Biochemist: Which surface of the target does this nanobody cover?

The target is a PqqA binding protein from Alphaproteobacteria: MNTAAAPAARRRMRVSEASVPTLARGAKLRFDETRQRWVLLVPERVMAPDEIAVEILQLCDGKRTVADVIDLLVEKYTAPREEIGADVIAMLQDLAESGFLVEAKS

The starting nanobody is: QLQLVESGGGLVQAGGSLRLSCTASGSNYSMGWFRQGPGKEREFVAYISRSGAFTYYADSVKGRFTISRDNAKNTLYLQMNSLKSEDTAVYYCAAGRTMDGEFPVWGKGTRVTVSS

Folding the sequences together gives this model.
């Protein structure tokens, strides 16, 4: 066998407002008490998402659409919805391309 | 390849204002300003997300500094008002992706000197 290029490694979620995102198996958001910061644990490394990335990921519960996530952030932040949405989608797409975000099954 | 070039540094009187610019070769990045004062370690100044929707400031500059960006021009700005002598530093533009909060790309810096 082989396949470091298995089909699953080439598939990625295309993030849109209709998407229902959740962290992939193997990716876990965890509070690191020693460093007093949130970390994203993924295979072979630990990532340090910034404050807004943590907030967005905590809302990605496999039940909310991206639109729901954006709408919740619009209630808290003063920027136009279009700008908030662009940032949310770009961040989630980056994570999906790395294999750490997937569409939840419904 | 992303490249960042700062401009706008110079000598300014305390209480005065100065606007820094950073021209980038692309706009699909979160960006920030950092500074290093004489004999000090480099410190965070301000952050702005890819679209500009989210901004954060160090406590020492809140209310005095404003970060902004013009994505049509691939340019980041730092408006610095009510300048103090402790704002004297080399200011660096930095860029990265929000996924991991790191800023792997940096400009060479522009010097700001605030005189009494």
């Amino acid at each position: 066998m082989n396949t470091a290029a298995a089909p699953a490694a080439r598939r990625r979620m295309r993030v849109s407002e209709a998407s229902v995102p959740t962290l992939a198996r193997g990716a876990k958001l965890r509070f690191d008490e020693t460093r007093q910061r949130w970390v994203l644990l993924v295979p072979e490394r630990v990532m340090a998402p910034d404050e807004i990335a943590v907030e967005i990921l905590q809302l990605c519960d496999g039940k909310r659409t991206v639109a729901d996530v954006i709408d919740l952030l619009v209630e808290k932040y003063t920027a136009p919805r279009e700008e908030i949405g662009a940032d949310v989608i770009a961040m989630l797409q980056d994570l999906a391309e790395s294999g750490f975000l997937v569409e939840a099954k419904s | 390849q992303l490249q960042l070039v700062e401009s706008g540094g110079g000598l300014v009187q305390a209480g005065g204002s100065l606007r820094l610019s950073c021209t980038a070769s692309g706009s699909n990045y979160s960006m920030g300003w950092f500074r290093q004062g004489p004999g000090k370690e480099r410190e965070f100044v301000a952050y702005i997300s890819r679209s500009g929707a989210f901004t954060y400031y160090a406590d020492s500059v809140k209310g005095r500094f404003t970060i902004s960006r013009d994505n049509a021009k691939n340019t980041l700005y730092l408006q610095m008002n009510s300048l103090k002598s402790e704002d004297t530093a080399v200011y660096y533009c930095a860029a990265g992706r929000t996924m991991d909060g790191e800023f792997p790309v940096w400009g060479k810096g522009t010097r700001v000197t605030v005189s009494s």

Structural biologist: A largely helical face, where the target's acidic Glu83, Asp87 and Asp94 lie among Met47, Ile52, Tyr77, Ile84 and Leu95. Numbering is sequential along each chain, not an antibody scheme. The structures and binding changes alike are computed, not measured.

Biochemist: How does binding shift, if at all, with p.Ser51Tyr in the binder?

Structural biologist: Ser51, in the second binding loop, hydrogen-bonds to target Asp87 and the Glu83 backbone. Predicted binding shifts sharply upward, and this becomes the parent, the design we build on. Tyr51 keeps only the backbone bond to Asp87 but lies against target Ala86 and Asp87, while binder Gly52 adds another backbone bond. The ring probably seats the loop better on this helix.

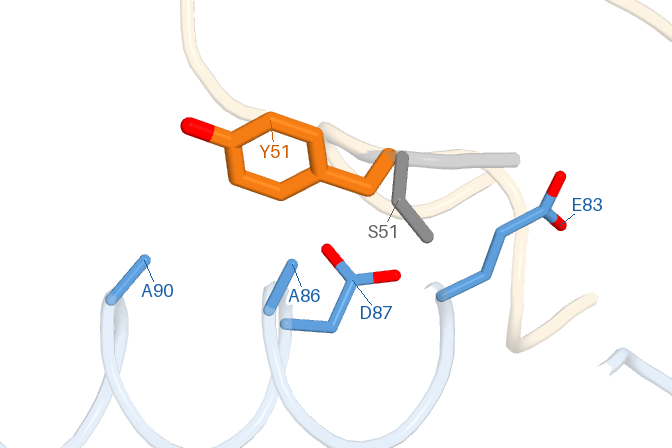
The p.Ser51Tyr site, old side chain gray and new orange, with target Glu83, Ala86 and Asp87 in blue. Only one of the repeated predictions is pictured each time, with dashes for its possible hydrogen bonds; the discussion ignores those that don't recur across predictions.

Biochemist: Does p.Tyr51Ser + p.Arg97Lys improve affinity?

Structural biologist: Tyr51 covers that helix, and Arg97, in the third loop, forms a salt bridge with target Asp94. No, predicted affinity drops steeply. Binder Gly52 and Ala53 lose their backbone bonds to Asp87, and Lys97, though still positive, hardly reaches Asp94. Undoing the previous step could explain much of the loss.

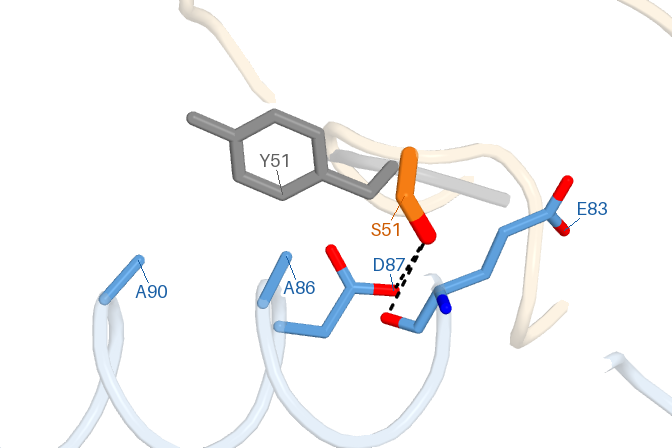
The p.Tyr51Ser site beside target Glu83, Ala86 and Asp87.

Biochemist: Judge p.Tyr51Arg + p.Phe54Met: does binding drop?

Structural biologist: Tyr51 rests on target Ala86 and Asp87, and Phe54 sits among target Ile52, Tyr77, Ile84 and Asp87. Yes, modelled binding drops heavily. Arg51 keeps tyrosine's partners and Met54 trades target Ile84 for Val88, but Gly52's bond disappears. Flexible chains may brace the loop less well than rings.

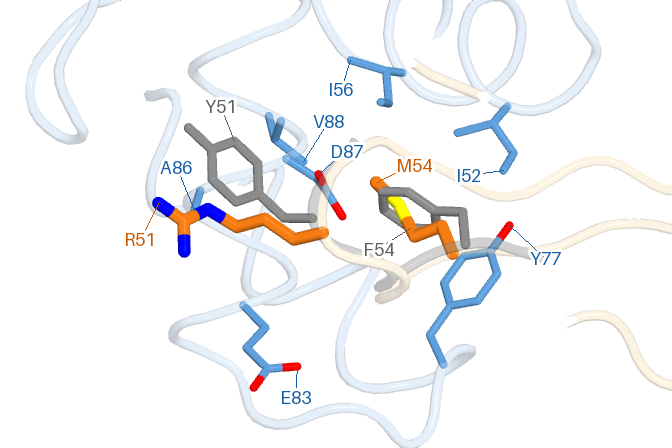
The p.Tyr51Arg + p.Phe54Met sites with target Ile52, Tyr77, Ala86 and Asp87.

Biochemist: Is p.Tyr51Ser + p.Gly101Leu a better binder than the parent?

Structural biologist: Tyr51 has its helix contacts, and Gly101 shares a backbone hydrogen bond with target Ala48. No, it's predicted to be poorer. Leu101 keeps that bond and reaches target Asp50, but the second loop loses three backbone bonds to Asp87, probably through the return to serine.

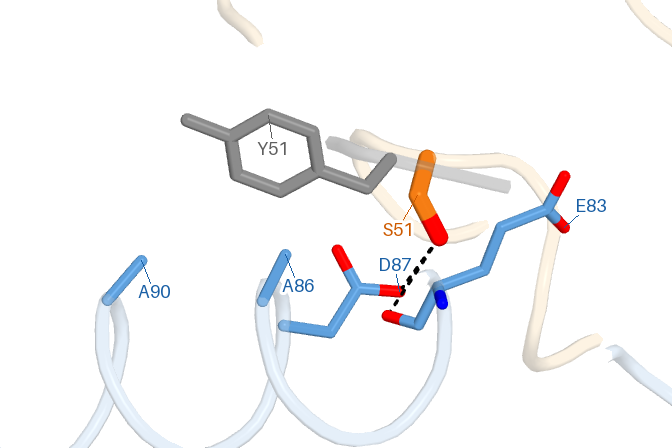
Target Glu83, Ala86 and Asp87 around p.Tyr51Ser.

Biochemist: Which way does binding move with p.Tyr47Arg + p.Ala53Asn?

Structural biologist: Tyr47, in the framework, hydrogen-bonds to target Asp50, while Ala53 nestles against target Glu83, Ile84 and Asp87. Computed binding moves far downward. Arg47 gains a salt bridge to Asp50 and Asn53 adds hydrogen bonds, yet position 53 leaves Ile84 and Gly52 lets go of Asp87. Asparagine may be too bulky or polar there, though neither mutation is isolated.

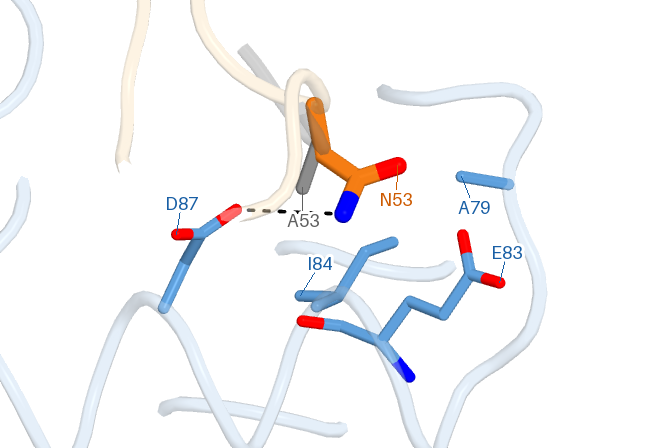
The p.Ala53Asn site with target Ala79, Glu83, Ile84 and Asp87.

Biochemist: Would p.Tyr47Arg + p.Asp100Tyr raise affinity?

Structural biologist: Tyr47 has that bond to Asp50, and Asp100 only grazes target Met47 and Ala48. Yes, predicted affinity improves, and both mutations enter the parent. Arg47 again pairs with Asp50, Tyr100 meets target Met47 and Leu95, and binder Met99 gains a backbone bond to Asp50. Charge pairing and a ring on a hydrophobic patch could both contribute.

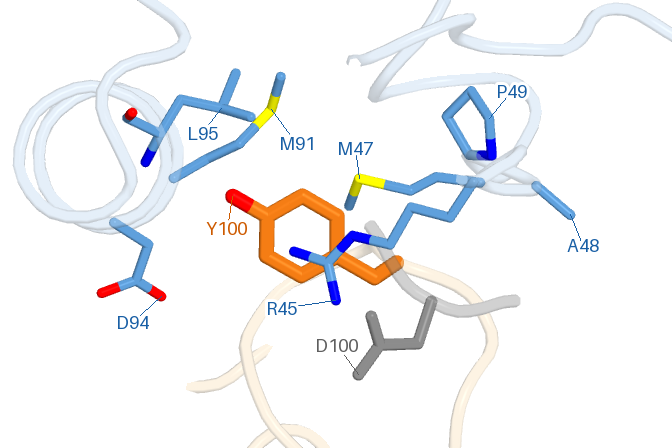
The p.Asp100Tyr site facing target Met47, Met91 and Leu95.

Biochemist: Does binding fall with p.Tyr56His + p.Arg97His?

Structural biologist: Tyr56 just brushes target Glu51, and Arg97 pairs with target Asp94. No, modelled binding holds about steady, so the parent stays. Each histidine only skims the same partner, suggesting that this salt bridge is dispensable here.

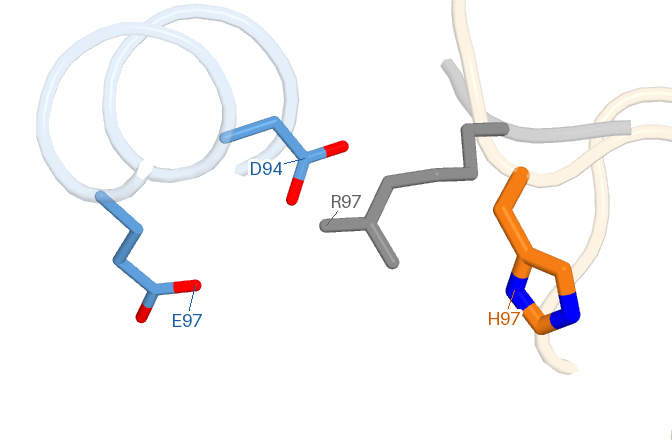
The p.Arg97His site near target Asp94 and Glu97.

Biochemist: Does p.Ser49Asp outdo the parent?

Structural biologist: Ser49 touches and hydrogen-bonds to target Asp87. No, it's predicted to be a far poorer binder. Its placement is too uncertain to read contacts from, but repulsion between neighboring carboxylates is a likely cause.

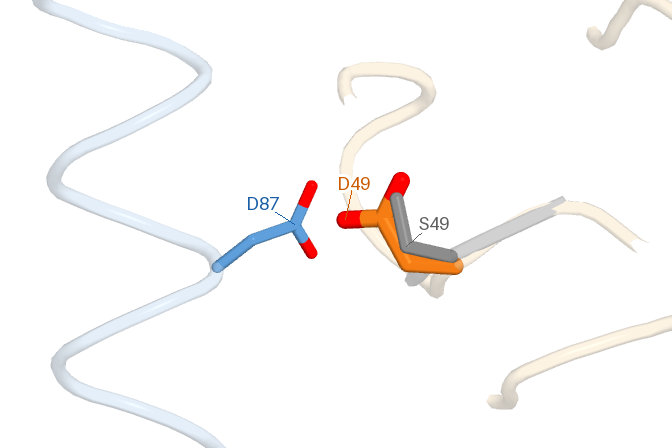
The p.Ser49Asp variant laid onto the parent's pose, beside target Asp87.

Biochemist: How does binding respond to p.Gly96Lys + p.Gly101Leu?

Structural biologist: Gly96 has no lasting partner, and Gly101 now scarcely meets target Ala48. Predicted binding shifts upward, and both are carried forward. Lys96 forms a salt bridge with target Asp50, Leu101 brushes target Met47, and binder Tyr100 gains target Met91. The added charge pair is a plausible reason, but leucine may share the credit.

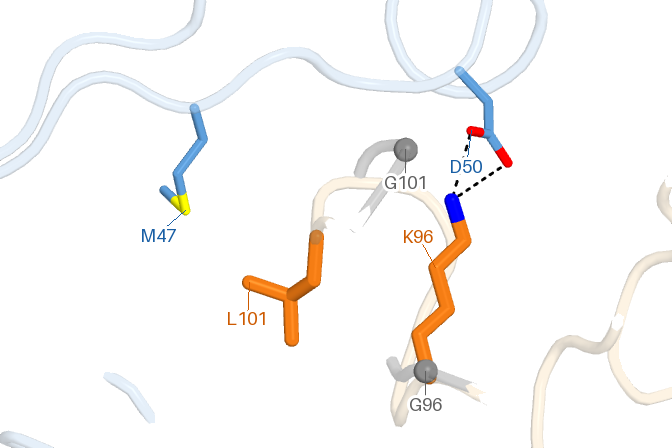
The p.Gly96Lys + p.Gly101Leu sites with target Met47 and Asp50, the old binder laid onto the new pose.

Biochemist: Is affinity improved by p.Arg97Tyr + p.Met99Lys?

Structural biologist: Arg97 pairs with target Asp94, while Met99 touches target Met91 and bonds to the Asp50 backbone. No, computed affinity plunges. Tyr97 finds no stable partner, Lys99 makes only glancing contacts, and binder Tyr100 loses much of its packing. Since histidine was tolerated at 97, a charge replacing methionine seems the likelier culprit.

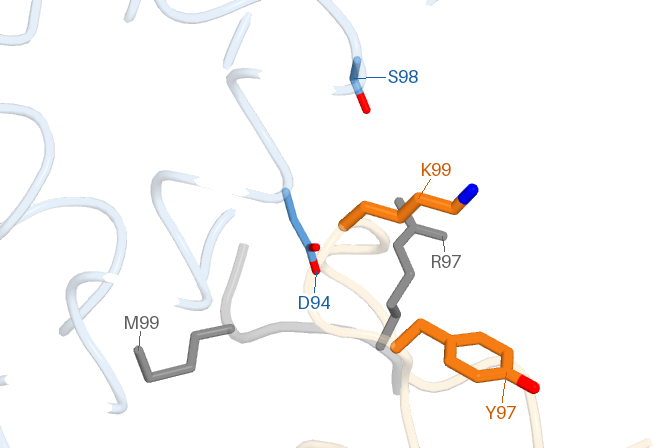
The p.Arg97Tyr + p.Met99Lys sites with target Asp94 and Ser98, the old binder laid onto the new pose.

Biochemist: Judge p.Tyr51Ser + p.Tyr100Asn: does binding weaken?

Structural biologist: Tyr51 leans on target Ala86 and Asp87. Tyr100 fits among target Leu40, Met47, Pro49, Met91 and Leu95, hydrogen-bonding to Asp94 and Ser98. Yes, predicted binding weakens greatly. Ser51 regains its original contacts, Asn100 bonds only to the target's Ala48 backbone, and binder Arg47 loses Asp50. Both missing rings probably matter.

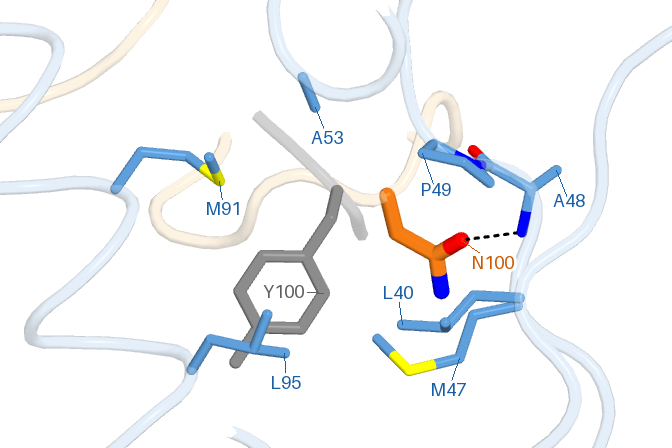
The p.Tyr100Asn site among target Met47, Ala48, Met91 and Leu95.

Biochemist: Is p.Tyr51Lys better than the parent?

Structural biologist: Tyr51 still lies on target Ala86 and Asp87. No, the variant is expected to bind less well. Lys51 keeps both partners, so its own contacts don't explain the loss, although binder Ser49 no longer presses against Asp87. A flat ring may simply fit better than a flexible chain.

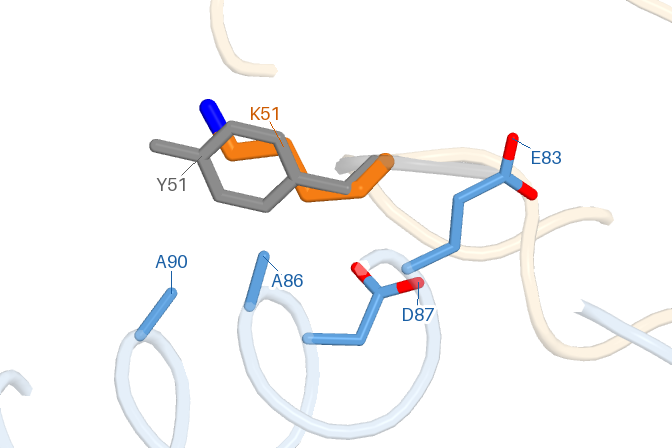
The p.Tyr51Lys site beside target Ala86, Asp87 and Ala90.

Biochemist: What shift comes with p.Arg47Tyr + p.Thr98Trp?

Structural biologist: Arg47 forms salt bridges with target Asp50 and Glu51, and Thr98 touches target Asp94. Modelled binding shifts downward. Tyr47 offers just a hydrogen bond to Asp50. Trp98 reaches target Ile52, Asp87 and Met91 and takes over Met99's backbone bond. The extra packing apparently fails to offset the lost charge pairs or the rearranged loop.

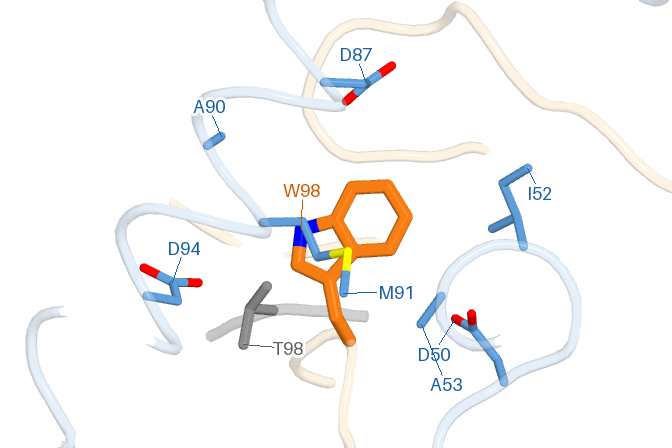
The p.Thr98Trp site with target Asp50, Ile52, Asp87 and Met91.

Biochemist: Does p.Tyr51Gly + p.Thr98Ile increase affinity?

Structural biologist: Tyr51 covers target Ala86 and Asp87, and Thr98 meets Asp94. No, predicted affinity falls a long way. Gly51 retains only its backbone bond, Ile98 moves to target Met91, and binder Met99 loses its bond to Asp50. Glycine removes packing and probably loosens the loop, though isoleucine may also cost something.

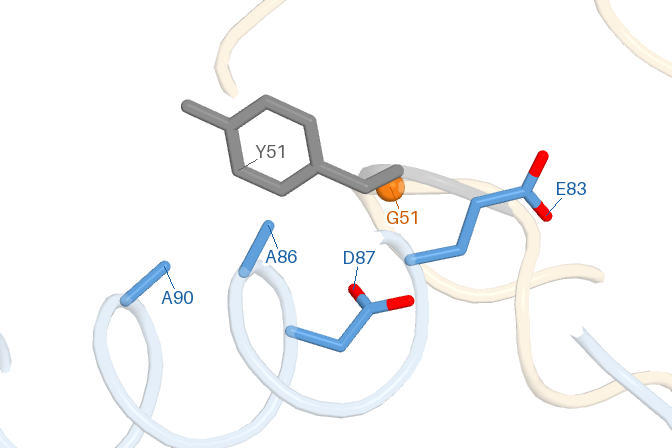
The p.Tyr51Gly site beside target Glu83, Ala86 and Asp87.

Biochemist: Does binding drop with p.Phe54Met + p.Thr98Gln?

Structural biologist: Phe54 occupies the patch around target Ile52, Tyr77 and Ile84, and Thr98 rests against Asp94. Yes, computed binding drops. Met54 exchanges target Ile84 for Ile56, Gln98 hardly meets Asp94, and binder Lys96 loses its salt bridge. Methionine may fill the patch less well, but this step cannot separate the mutations.

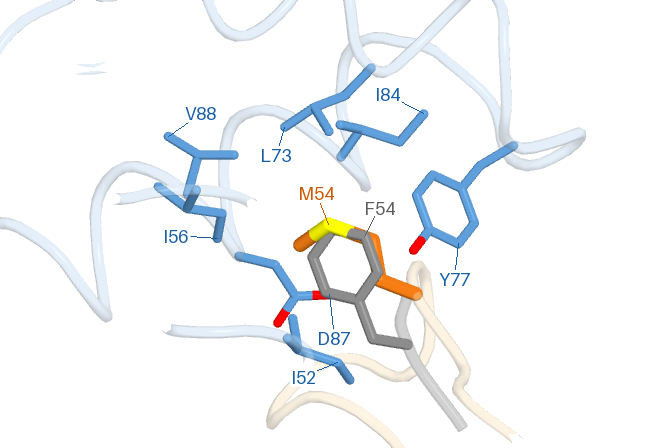
The p.Phe54Met site among target Ile52, Ile56, Tyr77 and Ile84.

Biochemist: Would p.Phe54Ile + p.Tyr100Leu beat the parent?

Structural biologist: Phe54 sits in that same patch, and Tyr100 in the pocket around target Met47, Met91 and Leu95. No, it's predicted to bind much more poorly. Ile54 keeps only Ile52 and Tyr77, Leu100 touches just target Met47 and Phe100, and binder Gly52 and Lys96 lose their bonds. Hydrophobicity alone seems unable to replace both rings.

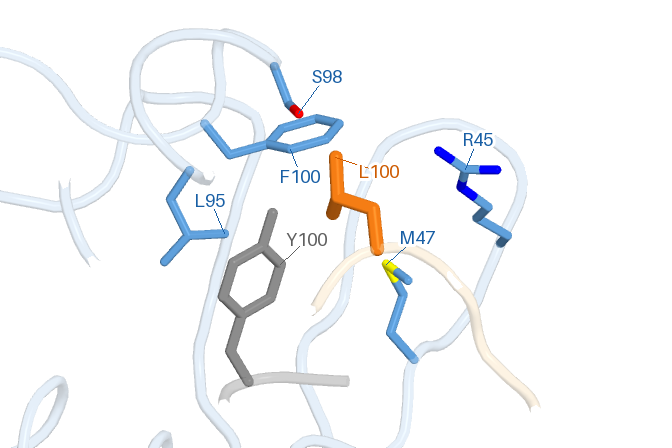
The p.Tyr100Leu site with target Met47, Leu95 and Phe100, the old binder laid onto the new pose.

Biochemist: Which design comes out best overall?

Structural biologist: The one carrying p.Tyr47Arg + p.Ser51Tyr + p.Gly96Lys + p.Asp100Tyr + p.Gly101Leu. It is predicted to bind far better than the start, with a confidently modelled interface.

Its sequence is: QLQLVESGGGLVQAGGSLRLSCTASGSNYSMGWFRQGPGKEREFVARISRYGAFTYYADSVKGRFTISRDNAKNTLYLQMNSLKSEDTAVYYCAAKRTMYLEFPVWGKGTRVTVSS

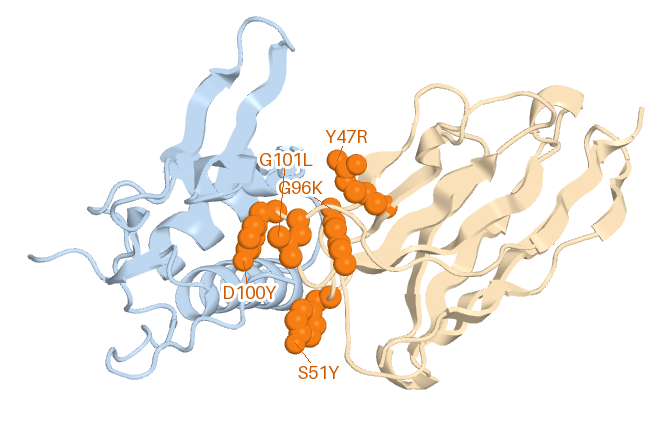
The final complex, target pale blue and binder pale orange, with side chains that differ from the start as orange spheres.

Biochemist: So what does this target want from a binder?

Structural biologist: The predictions favor aromatic packing around two acidic anchors. At target Asp87, they favor binder Ser49 and backbone hydrogen bonds from residues 50 to 53, with Tyr51 on the helix, a small Ala53, and Phe54 against target Ile52, Tyr77 and Ile84. At target Asp50, they favor positive side chains at binder positions 47 and 96, plus Met99's backbone bond. Nearby, binder Tyr100 both fills a hydrophobic pocket and hydrogen-bonds at its edge.

The evidence is cleanest for binder positions 49 and 51, since the others change only in pairs, and positions 56 and 97 appear to tolerate histidine. The predictions argue against an acid beside target Asp87, a charge at binder position 99, and trading the rings at 51, 54 or 100 for smaller or more flexible side chains.